The target is a DUF6894 domain-containing protein from Bosea.

Target sequence: MPRYRFITNNGGDHAVEIECQDDKVAREEARKAFAEAAHDALVDADDFEMTMTVEAKGKVIYRARFSFDGGDVN

Starting minibinder sequence: MESILEALREAARSRDREEFAQAIKRIFAFIRSLSDEEKRELRELLKSADAKEARRQVRRELQEAYGIDPFFFALIYRRILEEI

In silico complex, binder last:
């Protein structure tokens, strides 16, 4: 199966490589994992930004950004 | 499922990246040793609300111990579930 790199800017330049059947599966897995991480961030913080990138053979095939700016209003 | 989450909790207490990597390898080896019937039983256990809460607790512990990125934790956990 092809290998994909999953990259985040949160906390530094880190990457995880995972084998996926094709680009569609890699995108779906990245989206699902990103949604879970965003849910966790939402319950813990009012102000944050998250990004992720999926690469195949050194080329970016998918990217996402999620930002949240919440807070009490006086 | 409890054995998988307990292995992850133990890895979090070690605070050693090499011990954490070995714990992940042991979890995959354990899953590969299961029969198809045992895997089906484990999948049904993972659908429970208790399993979802336990996942969040383990994620928090790993974040405190290793500073693991929540996105990377979600990828690893989903990969573990796919092996089942």
């Amino acid at each position: 199966m092809p290998r994909y790199r999953f990259i985040t800017n949160n906390g530094g330049d880190h990457a995880v490589e995972i084998e996926c059947q094709d680009d569609k599966v890699a995108r779906e897995e990245a989206r699902k994992a990103f949604a879970e991480a965003a849910h966790d961030a939402l319950v813990d913080a009012d102000d944050f930004e998250m990004t992720m990138t999926v690469e195949a053979k050194g080329k970016v095939i998918y990217r996402a950004r999620f930002s949240f700016d919440g807070g009490d209003v006086n | 499922m409890e054995s998988i989450l307990e292995a992850l909790r133990e890895a979090a207490r070690s605070r050693d990246r090499e011990e954490f990597a070995q714990a992940i390898k042991r979890i995959f080896a354990f899953i590969r040793s299961l029969s198809d019937e045992e895997k089906r039983e484990l999948r049904e256990l993972l659908k429970s609300a208790d399993a979802k809460e336990a996942r969040r607790q383990v994620r928090r512990e790993l974040q405190e111990a290793y500073g693991i990125d929540p996105f990377f934790f979600a990828l690893i956990y989903r990969r573990i579930l796919e092996e089942i």

All structures and binding outcomes here are computed predictions, with no measurements behind them.

Trial 1 swaps binder glutamate 82 to valine in helix 5, where the glutamate lies near the like-charged target Glu29. The target is predicted to find this variant about as good a partner as the starting design, which remains the reference. Val82 cannot be placed reliably, so contacts do not explain the result.

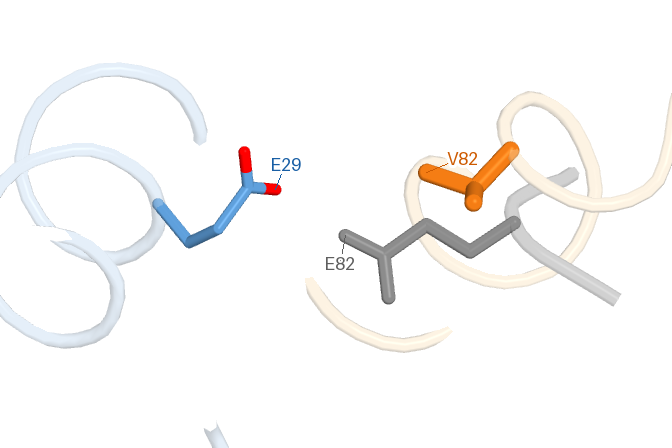
Binder glutamate 82 (gray) to valine (orange), with target Glu29 (blue). Only one of the repeated predictions is pictured each time, with dashes for its possible hydrogen bonds; a bond that most other predictions lack is treated as absent in the text.

Trial 2 combines binder arginine 55 to methionine, arginine 59 to histidine, phenylalanine 72 to methionine and alanine 74 to glutamate. In helix 4, Arg55 forms salt bridges with target Glu36 and Asp40, and Arg59 with target Asp40 and Asp44. In helix 5, Phe72 covers target Phe6, Thr8, His14, Ala15 and Val16, while Ala74 meets target Ala33. The prediction flags an affinity loss, and the set is dropped. The new side chains' positions are uncertain, and no single swap can be blamed.

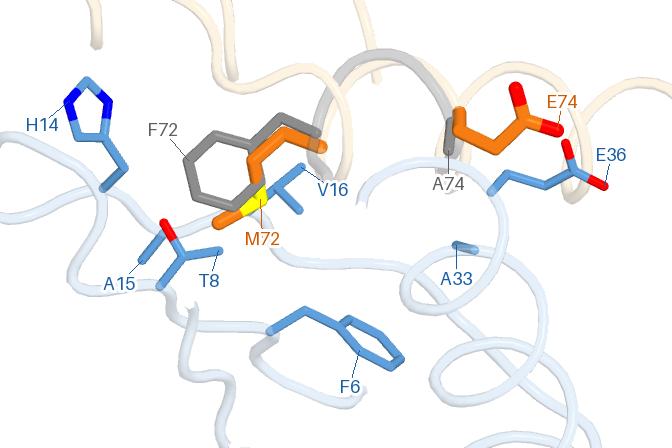
Binder phenylalanine 72 to methionine and alanine 74 to glutamate, with target Phe6, Thr8, His14, Ala33 and Glu36.

Trial 3 swaps binder arginine 79 to tryptophan, at a helix 5 site touching target Ile18. Predicted binding roughly parallels the reference, which stays in place. Tryptophan also rests on Ile18, suggesting that its rings add little useful packing.

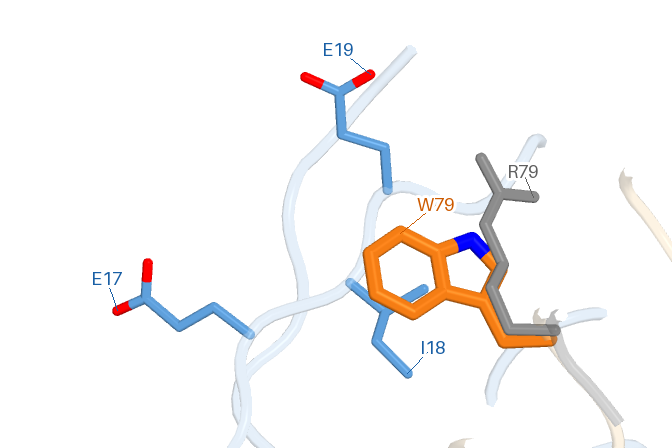
Binder arginine 79 to tryptophan, with target Glu17, Ile18 and Glu19.

Trial 4 swaps binder aspartate 69 to proline in the loop before helix 5, where the aspartate contacts target Thr8. Predicted binding improves, and the variant becomes the reference. Pro69 keeps Thr8 and adds target Asn10 and Gly11, while binder Phe71 gains target Thr8 and binder Leu75 gains target Val16. Proline may stiffen the loop and spare it the cost of burying a charge.

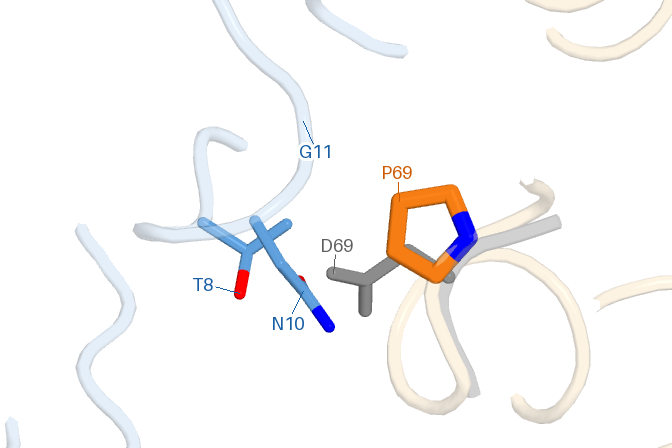
Binder aspartate 69 to proline, with target Thr8, Asn10 and Gly11.

Trial 5 swaps binder arginine 55 to tyrosine; in the reference, the arginine pairs with target Asp40. Computed binding is up, and the swap is carried forward. Tyr55 only grazes target Glu36, but in helix 2, binder Phe20 and Ile24 reach target Val16, and binder Arg32 forms a salt bridge with target Glu19. The gain may reflect a change in how the binder sits more than the tyrosine's own contact.

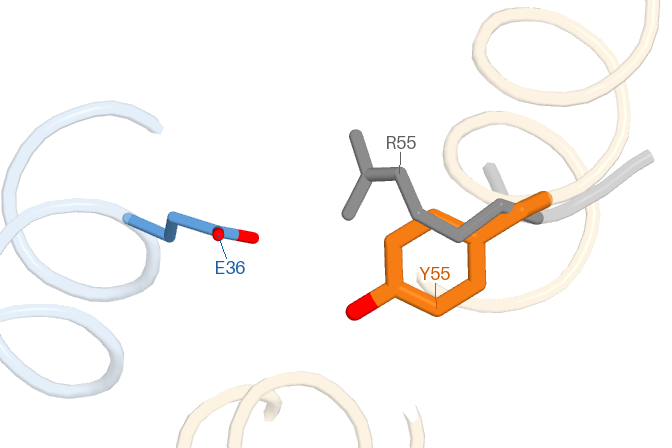
Binder arginine 55 to tyrosine near target Glu36, with the old binder laid onto the new pose.

Trial 6 combines binder lysine 47 to glutamate, leucine 75 to valine, arginine 79 to leucine and glutamate 82 to histidine. Lys47, in helix 3, and Glu82 have no stable target partners. Leu75 touches target Phe6, Val16, Ile18, Glu29 and Ala33. Arg79 lies against target Ile18, pairs with Glu29 and hydrogen-bonds to the Glu19 backbone.

Under these swaps, predicted affinity moves upward, and all four enter the reference. Val75 retains target Phe6 and Val16, Leu79 packs among target Phe6, Ile18, Cys20 and Glu29, and His82 meets target Val25. Binder Glu47 makes no lasting contact. Leucine plausibly suits this largely nonpolar patch, but the trial isolates no single contribution.

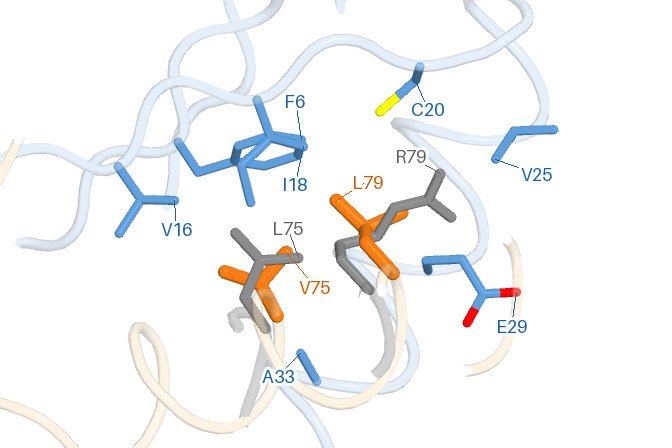
Binder arginine 79 to leucine and leucine 75 to valine, with target Phe6, Val16, Ile18, Cys20 and Glu29.

Trial 7 swaps binder phenylalanine 20 to glutamine in helix 2, where the ring lies across target His14, Ala15 and Val16. The target is expected to find this a much looser partner, and the reference stands. Gln20 only brushes Ala15 and Val16, and binder Arg32 loses its bonds to target Glu19, although salt bridges form elsewhere. A polar amide is probably a poor cover for this strand.

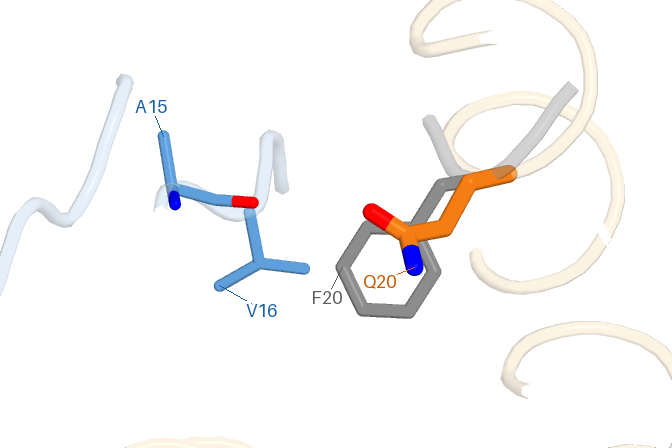
Binder phenylalanine 20 to glutamine near target Ala15 and Val16, with the old binder laid onto the new pose.

Trial 8 swaps binder phenylalanine 71 to leucine in helix 5. The ring sits between the target's strands (Phe6, Thr8, Met52) and its helix (Ala30, Ala33, Phe34). The prediction flags a large affinity loss, so Phe71 stays. Leucine picks up target Ala37 and Met50 but loses Phe6, Ala30 and Ala33, suggesting that it cannot fill the same pocket.

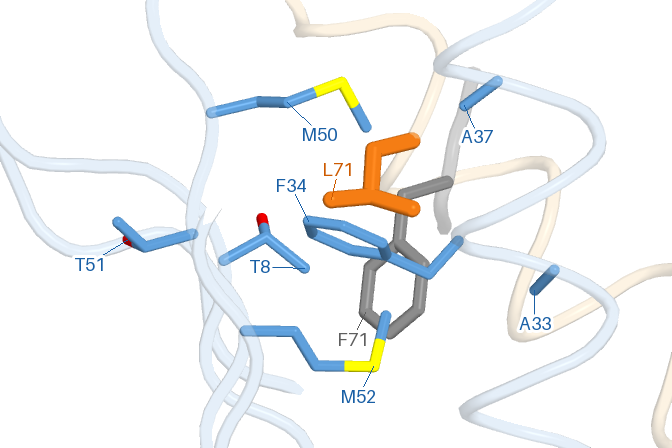
Binder phenylalanine 71 to leucine, with target Thr8, Phe34, Ala37, Met50 and Met52.

Trial 9 swaps binder arginine 59 to glycine; the arginine now forms salt bridges with target Glu36 and Asp40. The variant underperforms the reference in predicted binding and is set aside. Gly59 has no persistent target contact. Lost charge pairing is the likely cause, and glycine may also loosen helix 4.

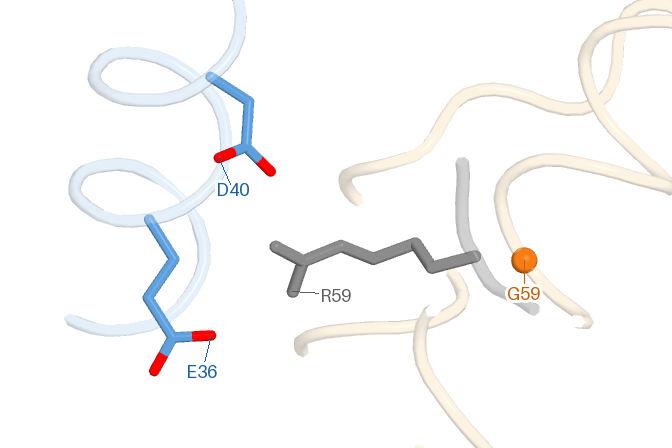
Binder arginine 59 to glycine, with target Glu36 and Asp40.

Trial 10 swaps binder phenylalanine 71 to valine, in the pocket that includes target Phe6, Ala30 and Ala33. Modelled binding deteriorates sharply, and the reference is unchanged. Val71 touches target Thr8, Phe34, Ala37 and Met52 but misses Phe6, Ala30 and Ala33. As with leucine, nonpolar character seems insufficient without the ring's size and shape.

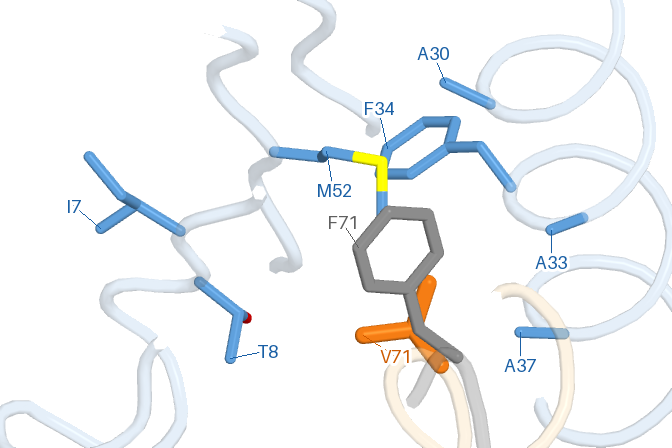
Binder phenylalanine 71 to valine, with target Thr8, Ala30, Ala33, Phe34, Ala37 and Met52.

Trial 11 swaps binder phenylalanine 71 to serine, at the same site between target Phe6, Phe34 and Met52. Predicted binding is far down against the reference, and the swap is discarded. Ser71 makes only glancing contact with target Thr8, Ala37, Met50 and Met52. A small polar side chain probably leaves much of the hydrophobic pocket empty.

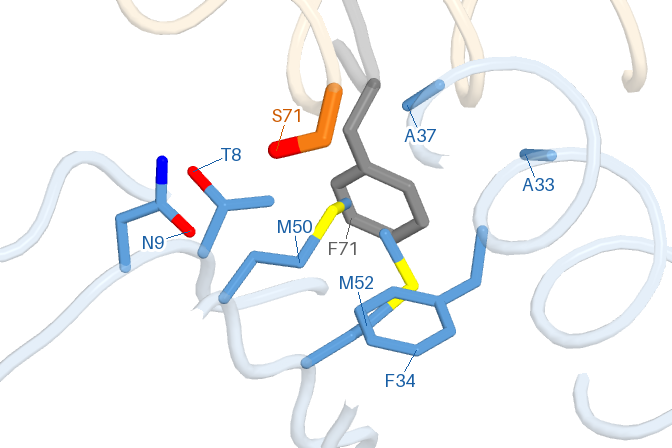
Binder phenylalanine 71 to serine, with target Thr8, Phe34, Ala37, Met50 and Met52.

Trial 12 swaps binder phenylalanine 72 to tryptophan; the phenylalanine now covers target Ile7, Thr8, Gly11, His14, Ala15 and Val16. Computed affinity moves downward, and the reference holds. Trp72 keeps all of these but Ile7 and hydrogen-bonds to the target Phe6 backbone, while binder Phe20 loses target His14, Ala15 and Val16. The larger ring may be too bulky to sit comfortably against these strands.

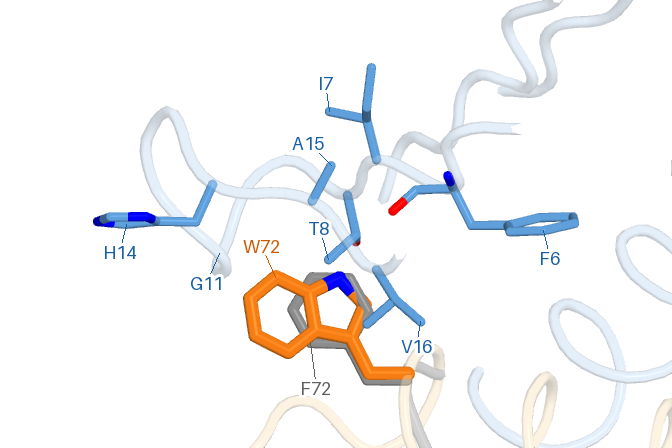
Binder phenylalanine 72 to tryptophan, with target Phe6, Ile7, Thr8, His14 and Val16.

Trial 13 swaps binder arginine 59 to histidine, at the site paired with target Glu36 and Asp40. The variant is predicted to be a much looser partner, so Arg59 stays. Histidine, shorter and mostly uncharged, holds neither acid. Together with glycine, it points to a need for a long, positive side chain, though the contacts do not explain why histidine costs more.

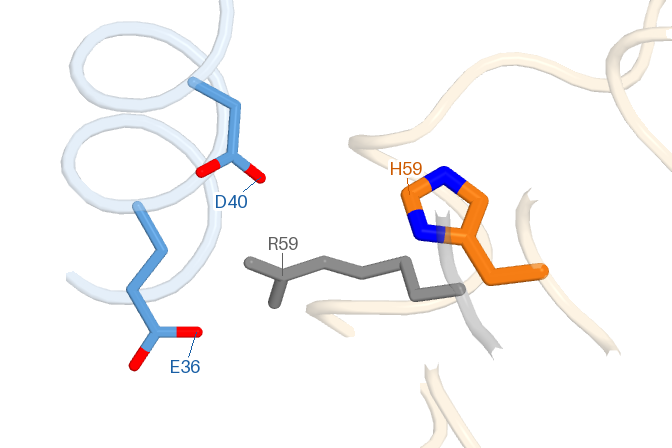
Binder arginine 59 to histidine, with target Glu36 and Asp40.

Trial 14 swaps binder phenylalanine 28 to valine in helix 2, where the ring leans on target Ile18. The prediction flags a large drop in affinity, and the swap is not kept. Val28 has no stable target contact, and binder Phe20 also loses its strand contacts. Valine is probably too short to reach Ile18 and may support the helix less well.

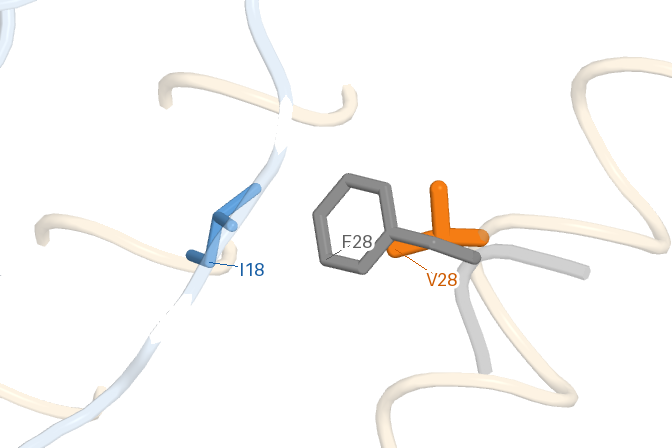
Binder phenylalanine 28 to valine, with target Ile18.

Trial 15 swaps binder valine 75 to methionine, at a helix 5 site touching target Phe6 and Val16. Predicted binding falls far short of the reference, which keeps Val75. Met75 contacts target Phe6, Glu29, Ala30 and Ala33, while binder Pro69 loses target Asn10 and Gly11. The longer side chain may shift helix 5 enough to disturb the preceding loop.

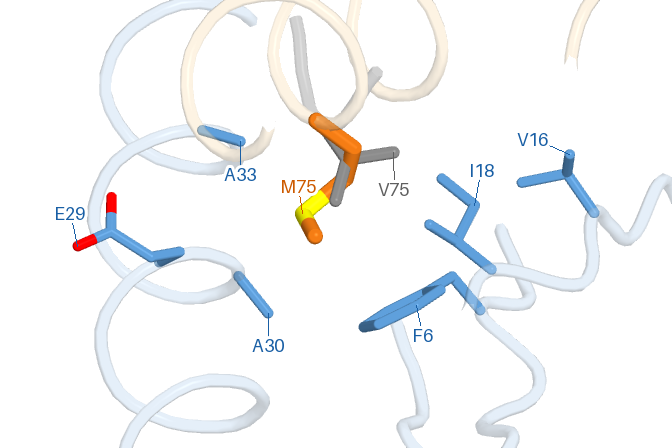
Binder valine 75 to methionine, with target Phe6, Val16, Glu29, Ala30 and Ala33.

Trial 16 swaps binder alanine 74 to threonine, where the alanine faces target Ala33 and Glu36. Modelled binding deteriorates greatly, and Ala74 is retained. Thr74 has the same partners, but binder Phe71 loses target Phe6 and Ala30. The branched side chain may wedge the two helices apart and partly unseat that ring.

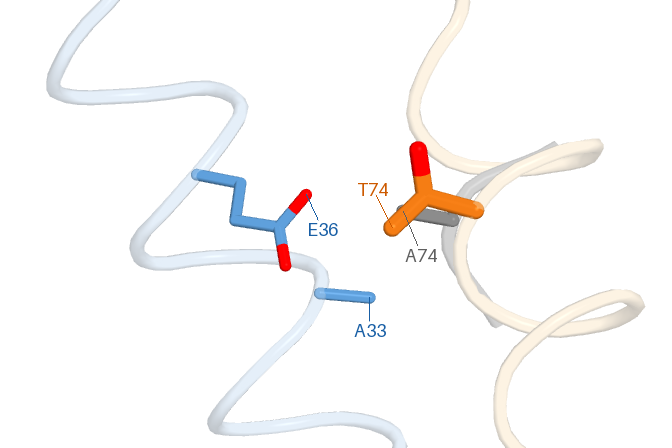
Binder alanine 74 to threonine, with target Ala33 and Glu36.

Trial 17 swaps binder phenylalanine 72 to leucine, over target Ile7, Thr8, Gly11, His14, Ala15 and Val16. Predicted binding is up, and this variant becomes the reference. Leu72 contacts target Phe6, Thr8, His14 and Ala15. Binder Tyr55 gains packing and a hydrogen bond with target Glu36, and binder Arg17 bonds to the target Asp13 backbone. Binder Phe20 loses its strand contacts, as it does with Trp72, so that loss cannot explain the opposite outcomes. The smaller leucine may let the surfaces fit more closely.

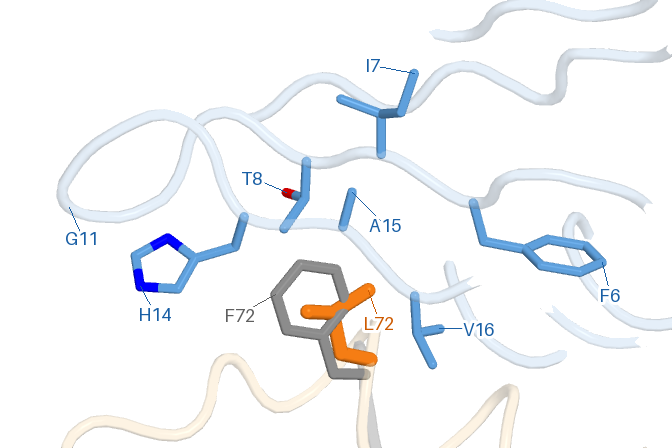
Binder phenylalanine 72 to leucine, with target Phe6, Thr8, His14, Ala15 and Val16.

Trial 18 swaps binder tyrosine 55 to glutamate; the tyrosine rests against target Glu36 and hydrogen-bonds to it. Predicted affinity moves downward, and Tyr55 stays. Glu55 makes no lasting target contact, and binder Pro70 and Ala74 lose target Ala37 and Glu36, respectively. The acidic face of the target helix probably repels the added negative charge.

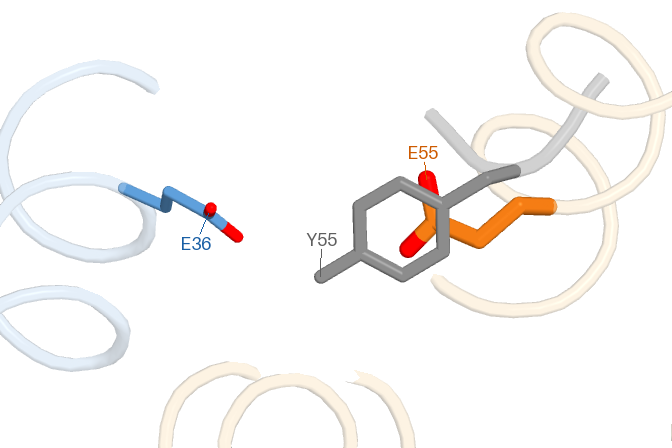
Binder tyrosine 55 to glutamate, with target Glu36.

The best design overall is the trial 17 variant, which is predicted to bind far better than the start. Its swaps leave the binder with Glu47, Tyr55, Pro69, Leu72, Val75, Leu79 and His82.

Final sequence: MESILEALREAARSRDREEFAQAIKRIFAFIRSLSDEEKRELRELLESADAKEAYRQVRRELQEAYGIPPFLFAVIYRLILHEI

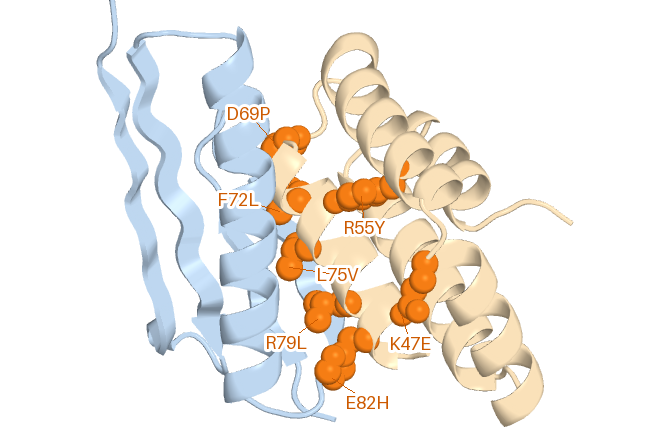
The final complex, with the target pale blue, the binder pale orange and side chains that differ from the start as orange spheres.

The predictions favor a binder that lays a closely fitted nonpolar helix between the target's strands and helix, around target Phe6, Ile18 and Ala33. Binder Phe71 anchors this face, and leucine, valine and serine are all costly replacements. Its neighbors do better compact, with leucine over aromatic rings at 72, alanine over threonine at 74 and valine over methionine at 75. Proline is favored at binder position 69, while Leu79 and His82 are supported only as part of a combined change.

Along the target's strands, the predictions favor phenylalanine at binder positions 28 and 20, although Phe20 has no steady target contact in the final model. Opposite target Glu36 and Asp40, they favor arginine at binder position 59 and tyrosine at 55. They argue against shrinking the anchor, adding bulk beside it, removing the long positive side chain at 59 or placing a negative charge against the target's acidic helix face.